# Designing a minibinder for a bacteriocin-protection protein

A phenylalanine projects from a strand of our target, offering its aromatic ring in a site dotted with lysines and arginines. The target is a bacteriocin-protection protein of the YdeI/OmpD-associated family, from Spirochaetaceae, and its partner here is a helical minibinder of 91 residues.

Target sequence: MSKQLLFHSRDEFRKWLQNNCSQDESVWLLFEKGKDSTTLSAHDALKEALCFGWIDGQFGKANESDDTKYSKKFSPRRKKSKWSEKNKKLAEALTQSGLMTEYGLQAIEDAKRDGMWNPQKKKDNLAEKILLLESALIEFPELYDTFKHYPPSGRKTLSYYFADAKKEETKKKRLTQIIDAIKSNKKSVM

Starting design: SRKERALRALRESSAAYDAVLARLDEAQRLLLEDFLEDVLDAWFEGEDSMADTMRRVYDEKFGDFDLLTHEELLALSDDMEEAIVANGVIE

Modelled complex:
């Protein structure tokens, strides 16, 4: 069974990180279920982890069939790990409050050097997605016409939904759902 | 399935889900549900936190499309975590 660690406060976990944050291995932290925890919360654990260049991850069960707790994986940030806006805001606040350590600052500097602090977003091709759905609707002339006169946000939303299907059976299922949605909106011309 | 149970638990317990749903039209609701399914697929197969998984899936799926705000994504991720933990979906 994996070793699972229980901390009662941010300071307890911070002390552990001060002594252990240079290790490569992940650890699993125990947290109480529910909103009135008497021990370290997962959110506060993330704050301390970021101070030392660590990050949270997957959930797991607590050992020993303890239904009152769950576990969460904490590990050093991987090379080329992208920074989310949530974690960037947390890290900035921790820096301003004086809690960030040199380990955490190094992780931020590495991310800036590697382009992971502001990673490139995937460029969207809305026109292509619209054409894909329009092609699928061409067999249903009334629905095709209704879709072409849909409000722009609705055309965009349905096009994303259809185009994201990877398997043919999923495309067919989603097309049926789109057809039903278009039919249900016919009376409320927009 | 674990995915279906997690989604049901979120829908039954999440104030964030209710608030988002109330402002979306029917087409946007289909996209929301598809997004949430993709999040759970990625989360069960990955090692990232729910919040990081939701952000990554959102950016890959929508780019600049403004279906959900940053605050709504964070609230949904918190509520999804709570729903999963409270309802024993974890193996």
């Amino acid at each position: 069974m994996s070793k699972q660690l229980l901390f009662h406060s941010r300071d307890e976990f911070r002390k552990w990180l001060q002594n252990n944050c240079s290790q490569d291995e992940s650890v699993w932290l125990l947290f109480e279920k529910g909103k009135d925890s008497t021990t370290l919360s997962a959110h506060d654990a993330l704050k301390e982890a970021l101070c030392f260049g660590w990050i949270d991850g997957q959930f797991g069960k607590a050992n020993e069939s303890d239904d009152t707790k769950y576990s969460k994986k904490f590990s050093p940030r991987r090379k080329k790990s992208k920074w989310s806006e949530k974690n960037k805001k947390l890290a900035e606040a921790l820096t301003q409050s004086g809690l960030m350590t040199e380990y955490g600052l190094q992780a931020i500097e590495d991310a800036k050097r590697d382009g992971m602090w502001n990673p490139q977003k995937k460029k969207d091709n809305l026109a292509e997605k619209i054409l894909l759905l329009e092609s699928a609707l061409i067999e249903f002339p009334e629905l095709y016409d209704t879709f072409k006169h849909y409000p722009p946000s609705g055309r965009k939303t349905l096009s994303y939904y259809f185009a994201d299907a990877k398997k043919e059976e999923t495309k067919k299922k989603r097309l049926t759902q789109i057809i039903d949605a278009i039919k249900s909106n016919k009376k409320s011309v927009m | 399935s674990r995915k279906e149970r997690a989604l049901r638990a979120l829908r039954e317990s999440s104030a964030a889900y209710d608030a988002v749903l109330a402002r979306l039209d029917e087409a946007q609701r289909l996209l929301l549900e598809d997004f949430l399914e993709d999040v759970l697929d990625a989360w069960f197969e990955g090692e990232d936190s729910m919040a990081d998984t939701m952000r990554r899936v959102y950016d890959e799926k929508f780019g600049d499309f403004d279906l959900l705000t940053h605050e709504e994504l964070l609230a949904l991720s918190d509520d999804m975590e709570e729903a999963i933990v409270a309802n024993g979906v974890i193996e």

Every structure and every shift in binding below comes from computation, not from experiment. Each variant is built from and compared with the parent, meaning the best design so far. Changes are always in the binder, and target residues are identified as such.

## 1. D34A

Q: D34, on helix 3, rests against target Y161 and forms a salt bridge with target R174, but also lies near the target's negative D164. What happens with alanine?

A: The variant is a better predicted binder and becomes the parent. A34 only grazes target R174. Relief from repulsion between the two aspartates may outweigh the lost salt bridge.

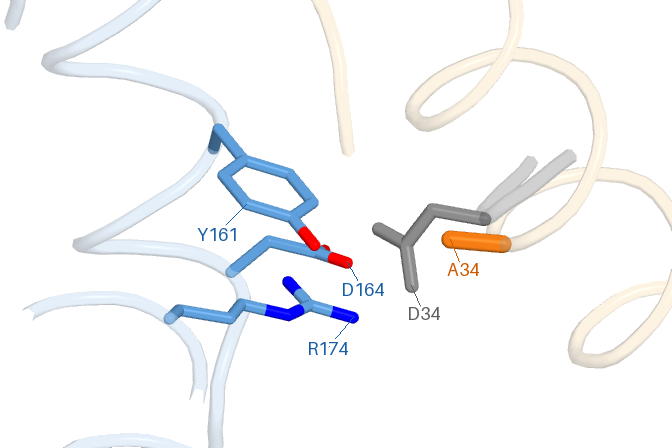
D34A, with the old side chain in gray, the new one in orange, and target Y161, D164 and R174 in blue. Dashes in these pictures mark polar contacts in a single prediction; only those that persist from model to model count as bonds in the text.

## 2. E47W and V85D

Q: Loop residue E47 pairs with target K73, while V85 on helix 5 nestles against target K33, F59 and Y70. How do E47W and V85D fare together?

A: They rank far lower, and the parent stays. No reliable bound arrangement emerges. Losing a salt bridge and pushing a charge against aromatic rings could both be costly.

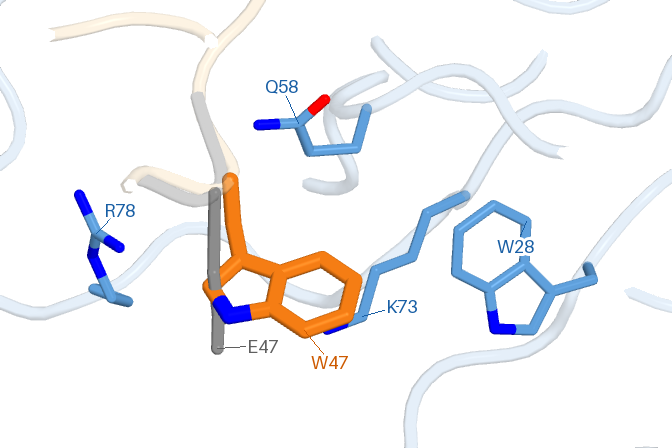
E47W laid onto the parent's pose, with target W28, Q58, K73 and R78.

## 3. S49K

Q: S49, in the loop before helix 4, touches target D56. Does a positive lysine suit this spot?

A: The calculation strongly disfavors it, so serine remains. The binder cannot be placed with confidence. Although the charges are complementary, lysine may be too long for a position so close to the target's strand.

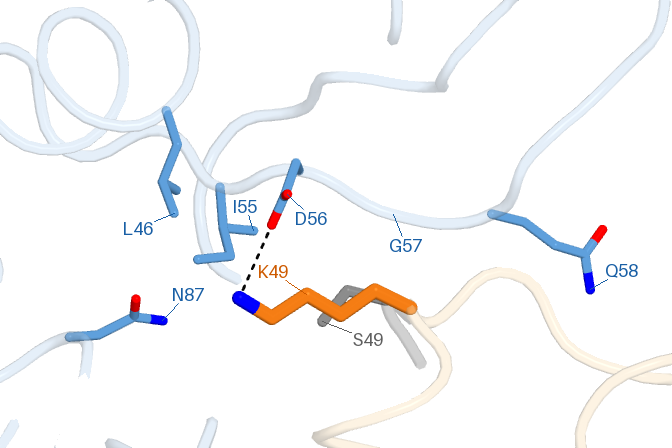
S49K among target I55, D56, G57, Q58 and N87.

## 4. E26F and D64V

Q: E26 on helix 3 has no consistent target contact, and loop residue D64 just brushes target D124. What comes of making both hydrophobic?

A: The variant underperforms badly in silico and is dropped. Its placement is uncertain, and the parent's sparse contacts at these positions do not explain the loss.

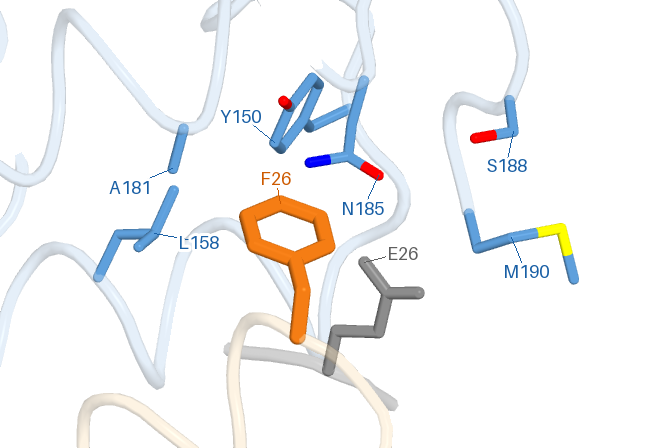
E26F with target Y150, L158, A181, N185, S188 and M190.

## 5. D64G and V85D

Q: D64 hardly reaches target D124, whereas V85 sits against target K33, F59 and Y70. What if D64G accompanies V85D?

A: This is a poorer predicted binder, with no dependable pose, and the parent stands. Both variants containing V85D lose ground, suggesting that the aromatic patch prefers a nonpolar neighbor, though neither isolates that change.

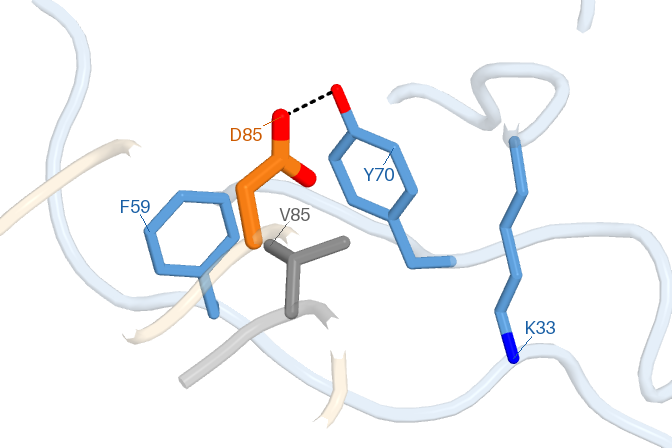
V85D beside target K33, F59 and Y70.

## 6. L30Y and L31A

Q: On helix 3, L30 leans on target Y161, and L31 on target T157, Y160 and Y161. What follows when the first grows to tyrosine and the second shrinks to alanine?

A: The design ranks much lower, so both leucines stay. The model settles on no trustworthy pose. Alanine may leave a hydrophobic gap, tyrosine may crowd its neighbors, or both.

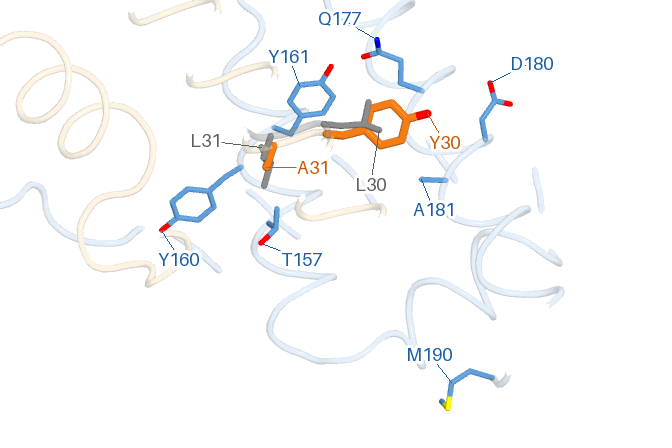
L30Y and L31A with target T157, Y160, Y161 and Q177.

## 7. D52S

Q: D52 on helix 4 makes a hydrogen bond to target S84. How does serine compare?

A: Serine is disfavored by the calculation and is not kept. Its contacts cannot be assigned reliably. It can form hydrogen bonds too, but probably lacks the reach or negative charge that suits aspartate to this lysine-rich region.

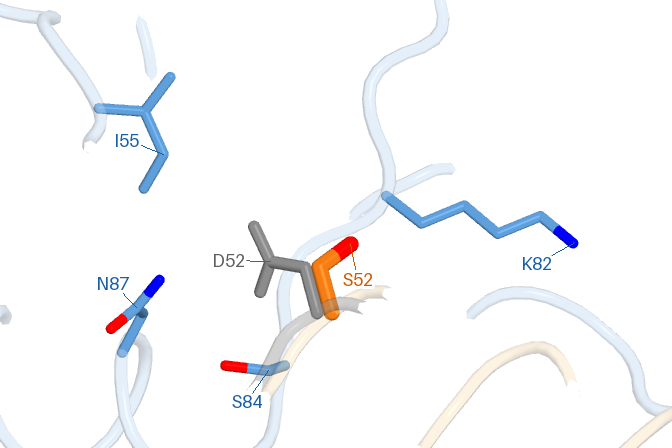
D52S near target I55, K82, S84 and N87.

## 8. A27T and L30M

Q: Along helix 3, A27 meets target T157 and L30 meets target Y161. What do threonine and methionine do in their places?

A: The ranking is essentially unchanged, and the parent is retained. T27 touches target T157, Y161, S188 and V189, with a hydrogen bond to the backbone of the last. M30 lies against target Y161 and V189. Elsewhere, binder D38 gains a salt bridge to target K166, and the backbone of binder F62 bonds to target Y160. Extra contacts need not mean stronger predicted binding.

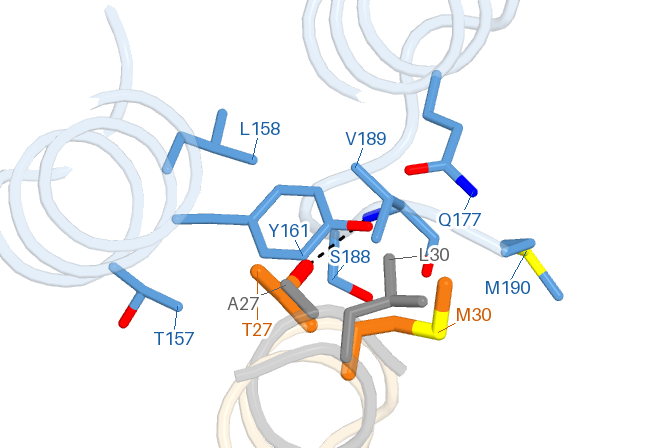
A27T and L30M with target T157, Y161, S188 and V189.

## 9. L74E and I90Q

Q: L74 on helix 5 lies along target K86, and I90 in the tail covers target F59 and G60. What is the effect of two polar replacements, L74E and I90Q?

A: The modelled interface improves greatly, and both changes enter the parent. E74 still rests on target K86, adds a hydrogen bond to its backbone, and forms a salt bridge with target K89. Q90 merely skims target K61. Binder D48 also gains a hydrogen bond to target S81, while binder W43 loses its backbone bond to target Q58.

Placing an acid between lysines is the most plausible source of the gain, but neither change is tested alone.

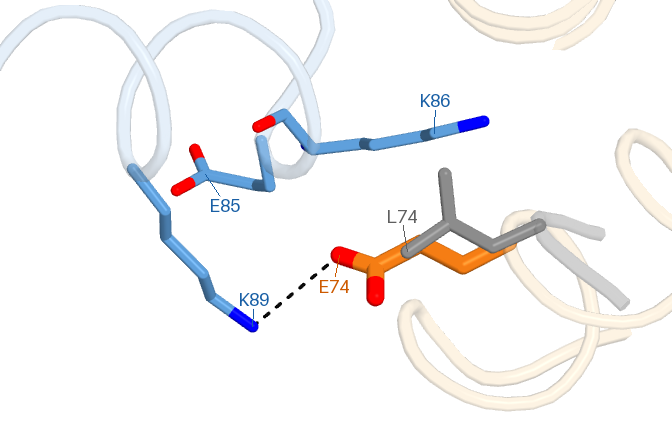
L74E beside target E85, K86 and K89.

## 10. G63P and F65S

Q: In the loop after helix 4, G63 lightly touches target K121 and K122, and F65 presses against target K156, T157 and Y160. Where do G63P and F65S leave the design?

A: It performs about as well in silico, and neither change is adopted. S65 scarcely reaches target Y160, but P63 now sits against target K122 and Y160. Proline may compensate for the missing ring, or the ring may contribute little.

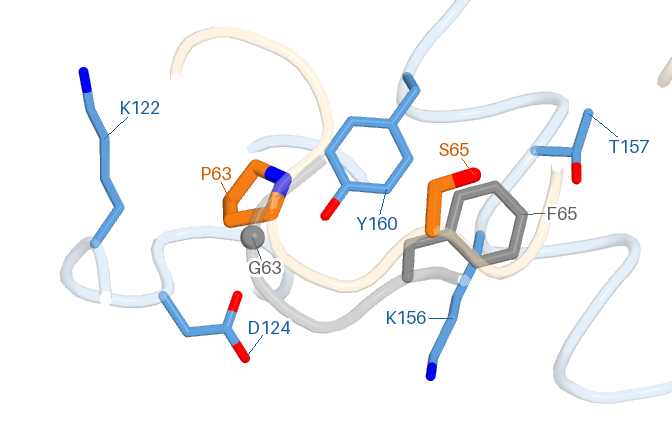
G63P and F65S with target K122, K156, T157 and Y160.

## 11. Q90Y

Q: Q90 makes only glancing contact with target K61. What difference does tyrosine make?

A: The calculation has no real preference, so glutamine stays. Y90 hydrogen-bonds to target K33 and spreads over target F59, G60, K61 and Y70. However, binder V89 loses its hold on target F59 and G60, so the tail may simply trade one contact for another.

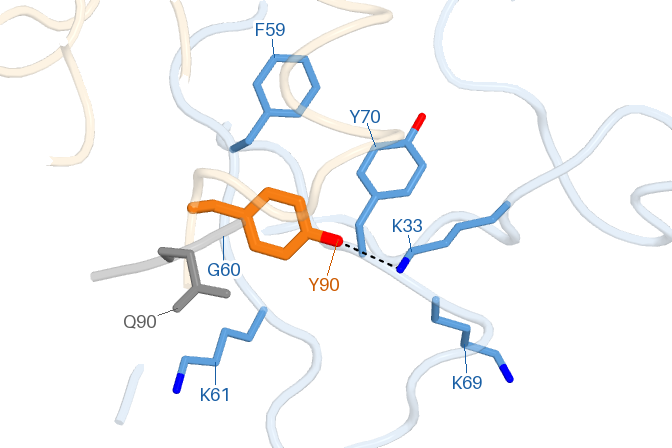
Q90Y with target K33, F59, G60, K61 and Y70.

## 12. R56V and Q90N

Q: R56 on helix 4 runs alongside target K82, and Q90 grazes target K61. How do the shorter valine and asparagine perform?

A: The modelled interface deteriorates, and the pair is discarded. V56 still touches target K82, while N90 brushes target F59 and G60. Binder D52 loses contact with target K82, and binder E74 loses its bond to the backbone of target K86. These modest shifts do not clearly explain the result or single out either change.

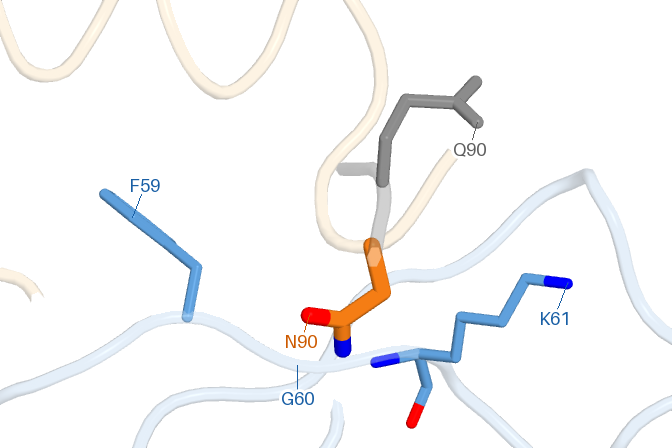
Q90N beside target F59, G60 and K61.

## 13. R55D

Q: R55 on helix 4 rests against target S84. What does reversing its charge with aspartate do?

A: The variant outperforms the parent in silico and replaces it. D55 keeps the contact with target S84 and hydrogen-bonds to the backbone of target E85. Binder W43 also regains its backbone bond to target Q58. Aspartate often suits the exposed backbone NH groups at the start of a helix, which may apply here, and the nearby target lysines probably prefer an acid to arginine.

The same binder D52 and E74 contacts disappear as in variant 12, so their loss need not lower a design's rank.

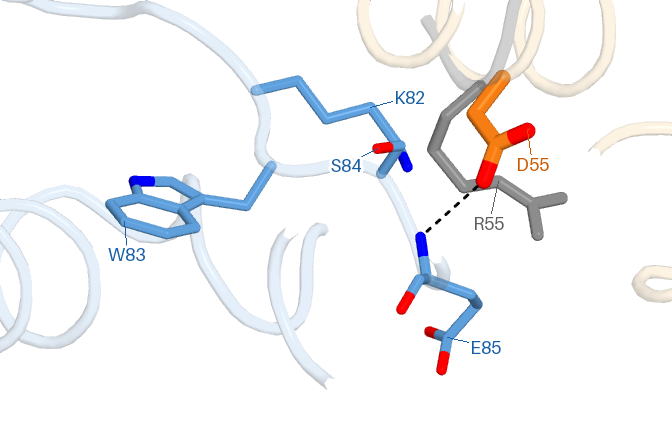
R55D with target K82, W83, S84 and E85.

## 14. F65P

Q: F65 lays its ring against target K156, T157 and Y160. What happens when proline takes over?

A: The two designs rank about level, and the parent keeps phenylalanine. P65 makes only faint contact with target K121. Meanwhile, the backbone of binder G63 bonds to target Y160, and binder D64 forms a salt bridge with target K156. As in variant 10, this loop seems able to find alternative contacts.

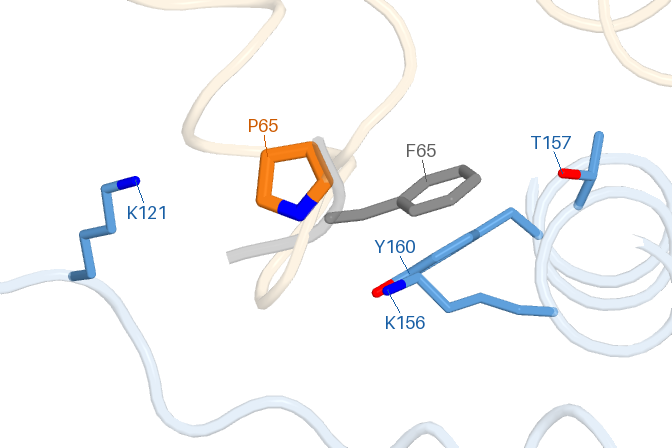
F65P with target K121, K156, T157 and Y160.

## 15. S49T

Q: S49 now fits against target I55 and D56, shares a backbone-to-backbone hydrogen bond with the latter, and bonds to target N87. What does threonine's extra methyl group do?

A: It gives a far poorer predicted binder, and serine stays. T49 still touches target D56 but loses both hydrogen bonds and the contact with target I55. Together with S49K, this suggests a space too tight for a larger side chain.

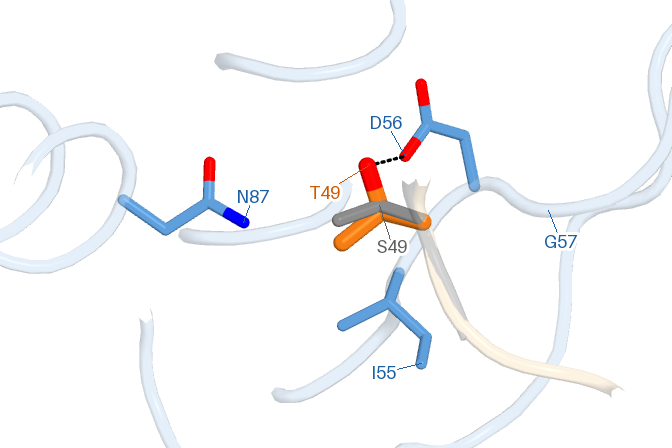
S49T among target I55, D56, G57 and N87.

## The best design

Variant 13 is the best overall. It carries D34A, R55D, L74E and I90Q, ranks far higher than the starting design, and has a confidently predicted interface.

Final sequence: SRKERALRALRESSAAYDAVLARLDEAQRLLLEAFLEDVLDAWFEGEDSMADTMDRVYDEKFGDFDLLTHEELEALSDDMEEAIVANGVQE

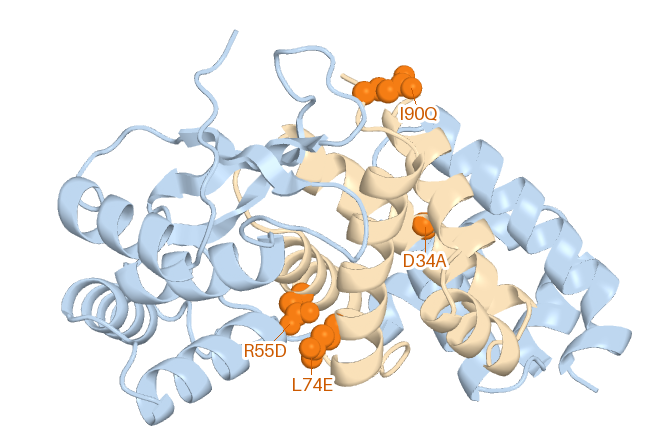
The whole final complex, with the target in pale blue, the binder in pale orange, and side chains that differ from the start as orange spheres.

## What this target wants from a binder

The predictions favor a small, hydrogen-bonding serine at binder position 49, where the loop meets target D56 and N87. Both larger replacements are very costly.

Around the target's K82 to K89 stretch, they favor acids. Single changes support aspartate at binder positions 52 and 55, while a paired change supports glutamate at 74. That preference is local: at position 34, near target D164, alanine ranks above aspartate.

Nonpolar side chains cover the aromatic patches in the best model, with binder L30 and L31 at the target's Y160/Y161 patch, and binder W43, I84 and V85 around target F59. Paired changes argue for avoiding aspartate at 85, the L30Y and L31A combination, and tryptophan in place of the salt-bridging E47. Positions 65 and 90 look more forgiving, and an aromatic ring at either brings no clear gain in predicted binding.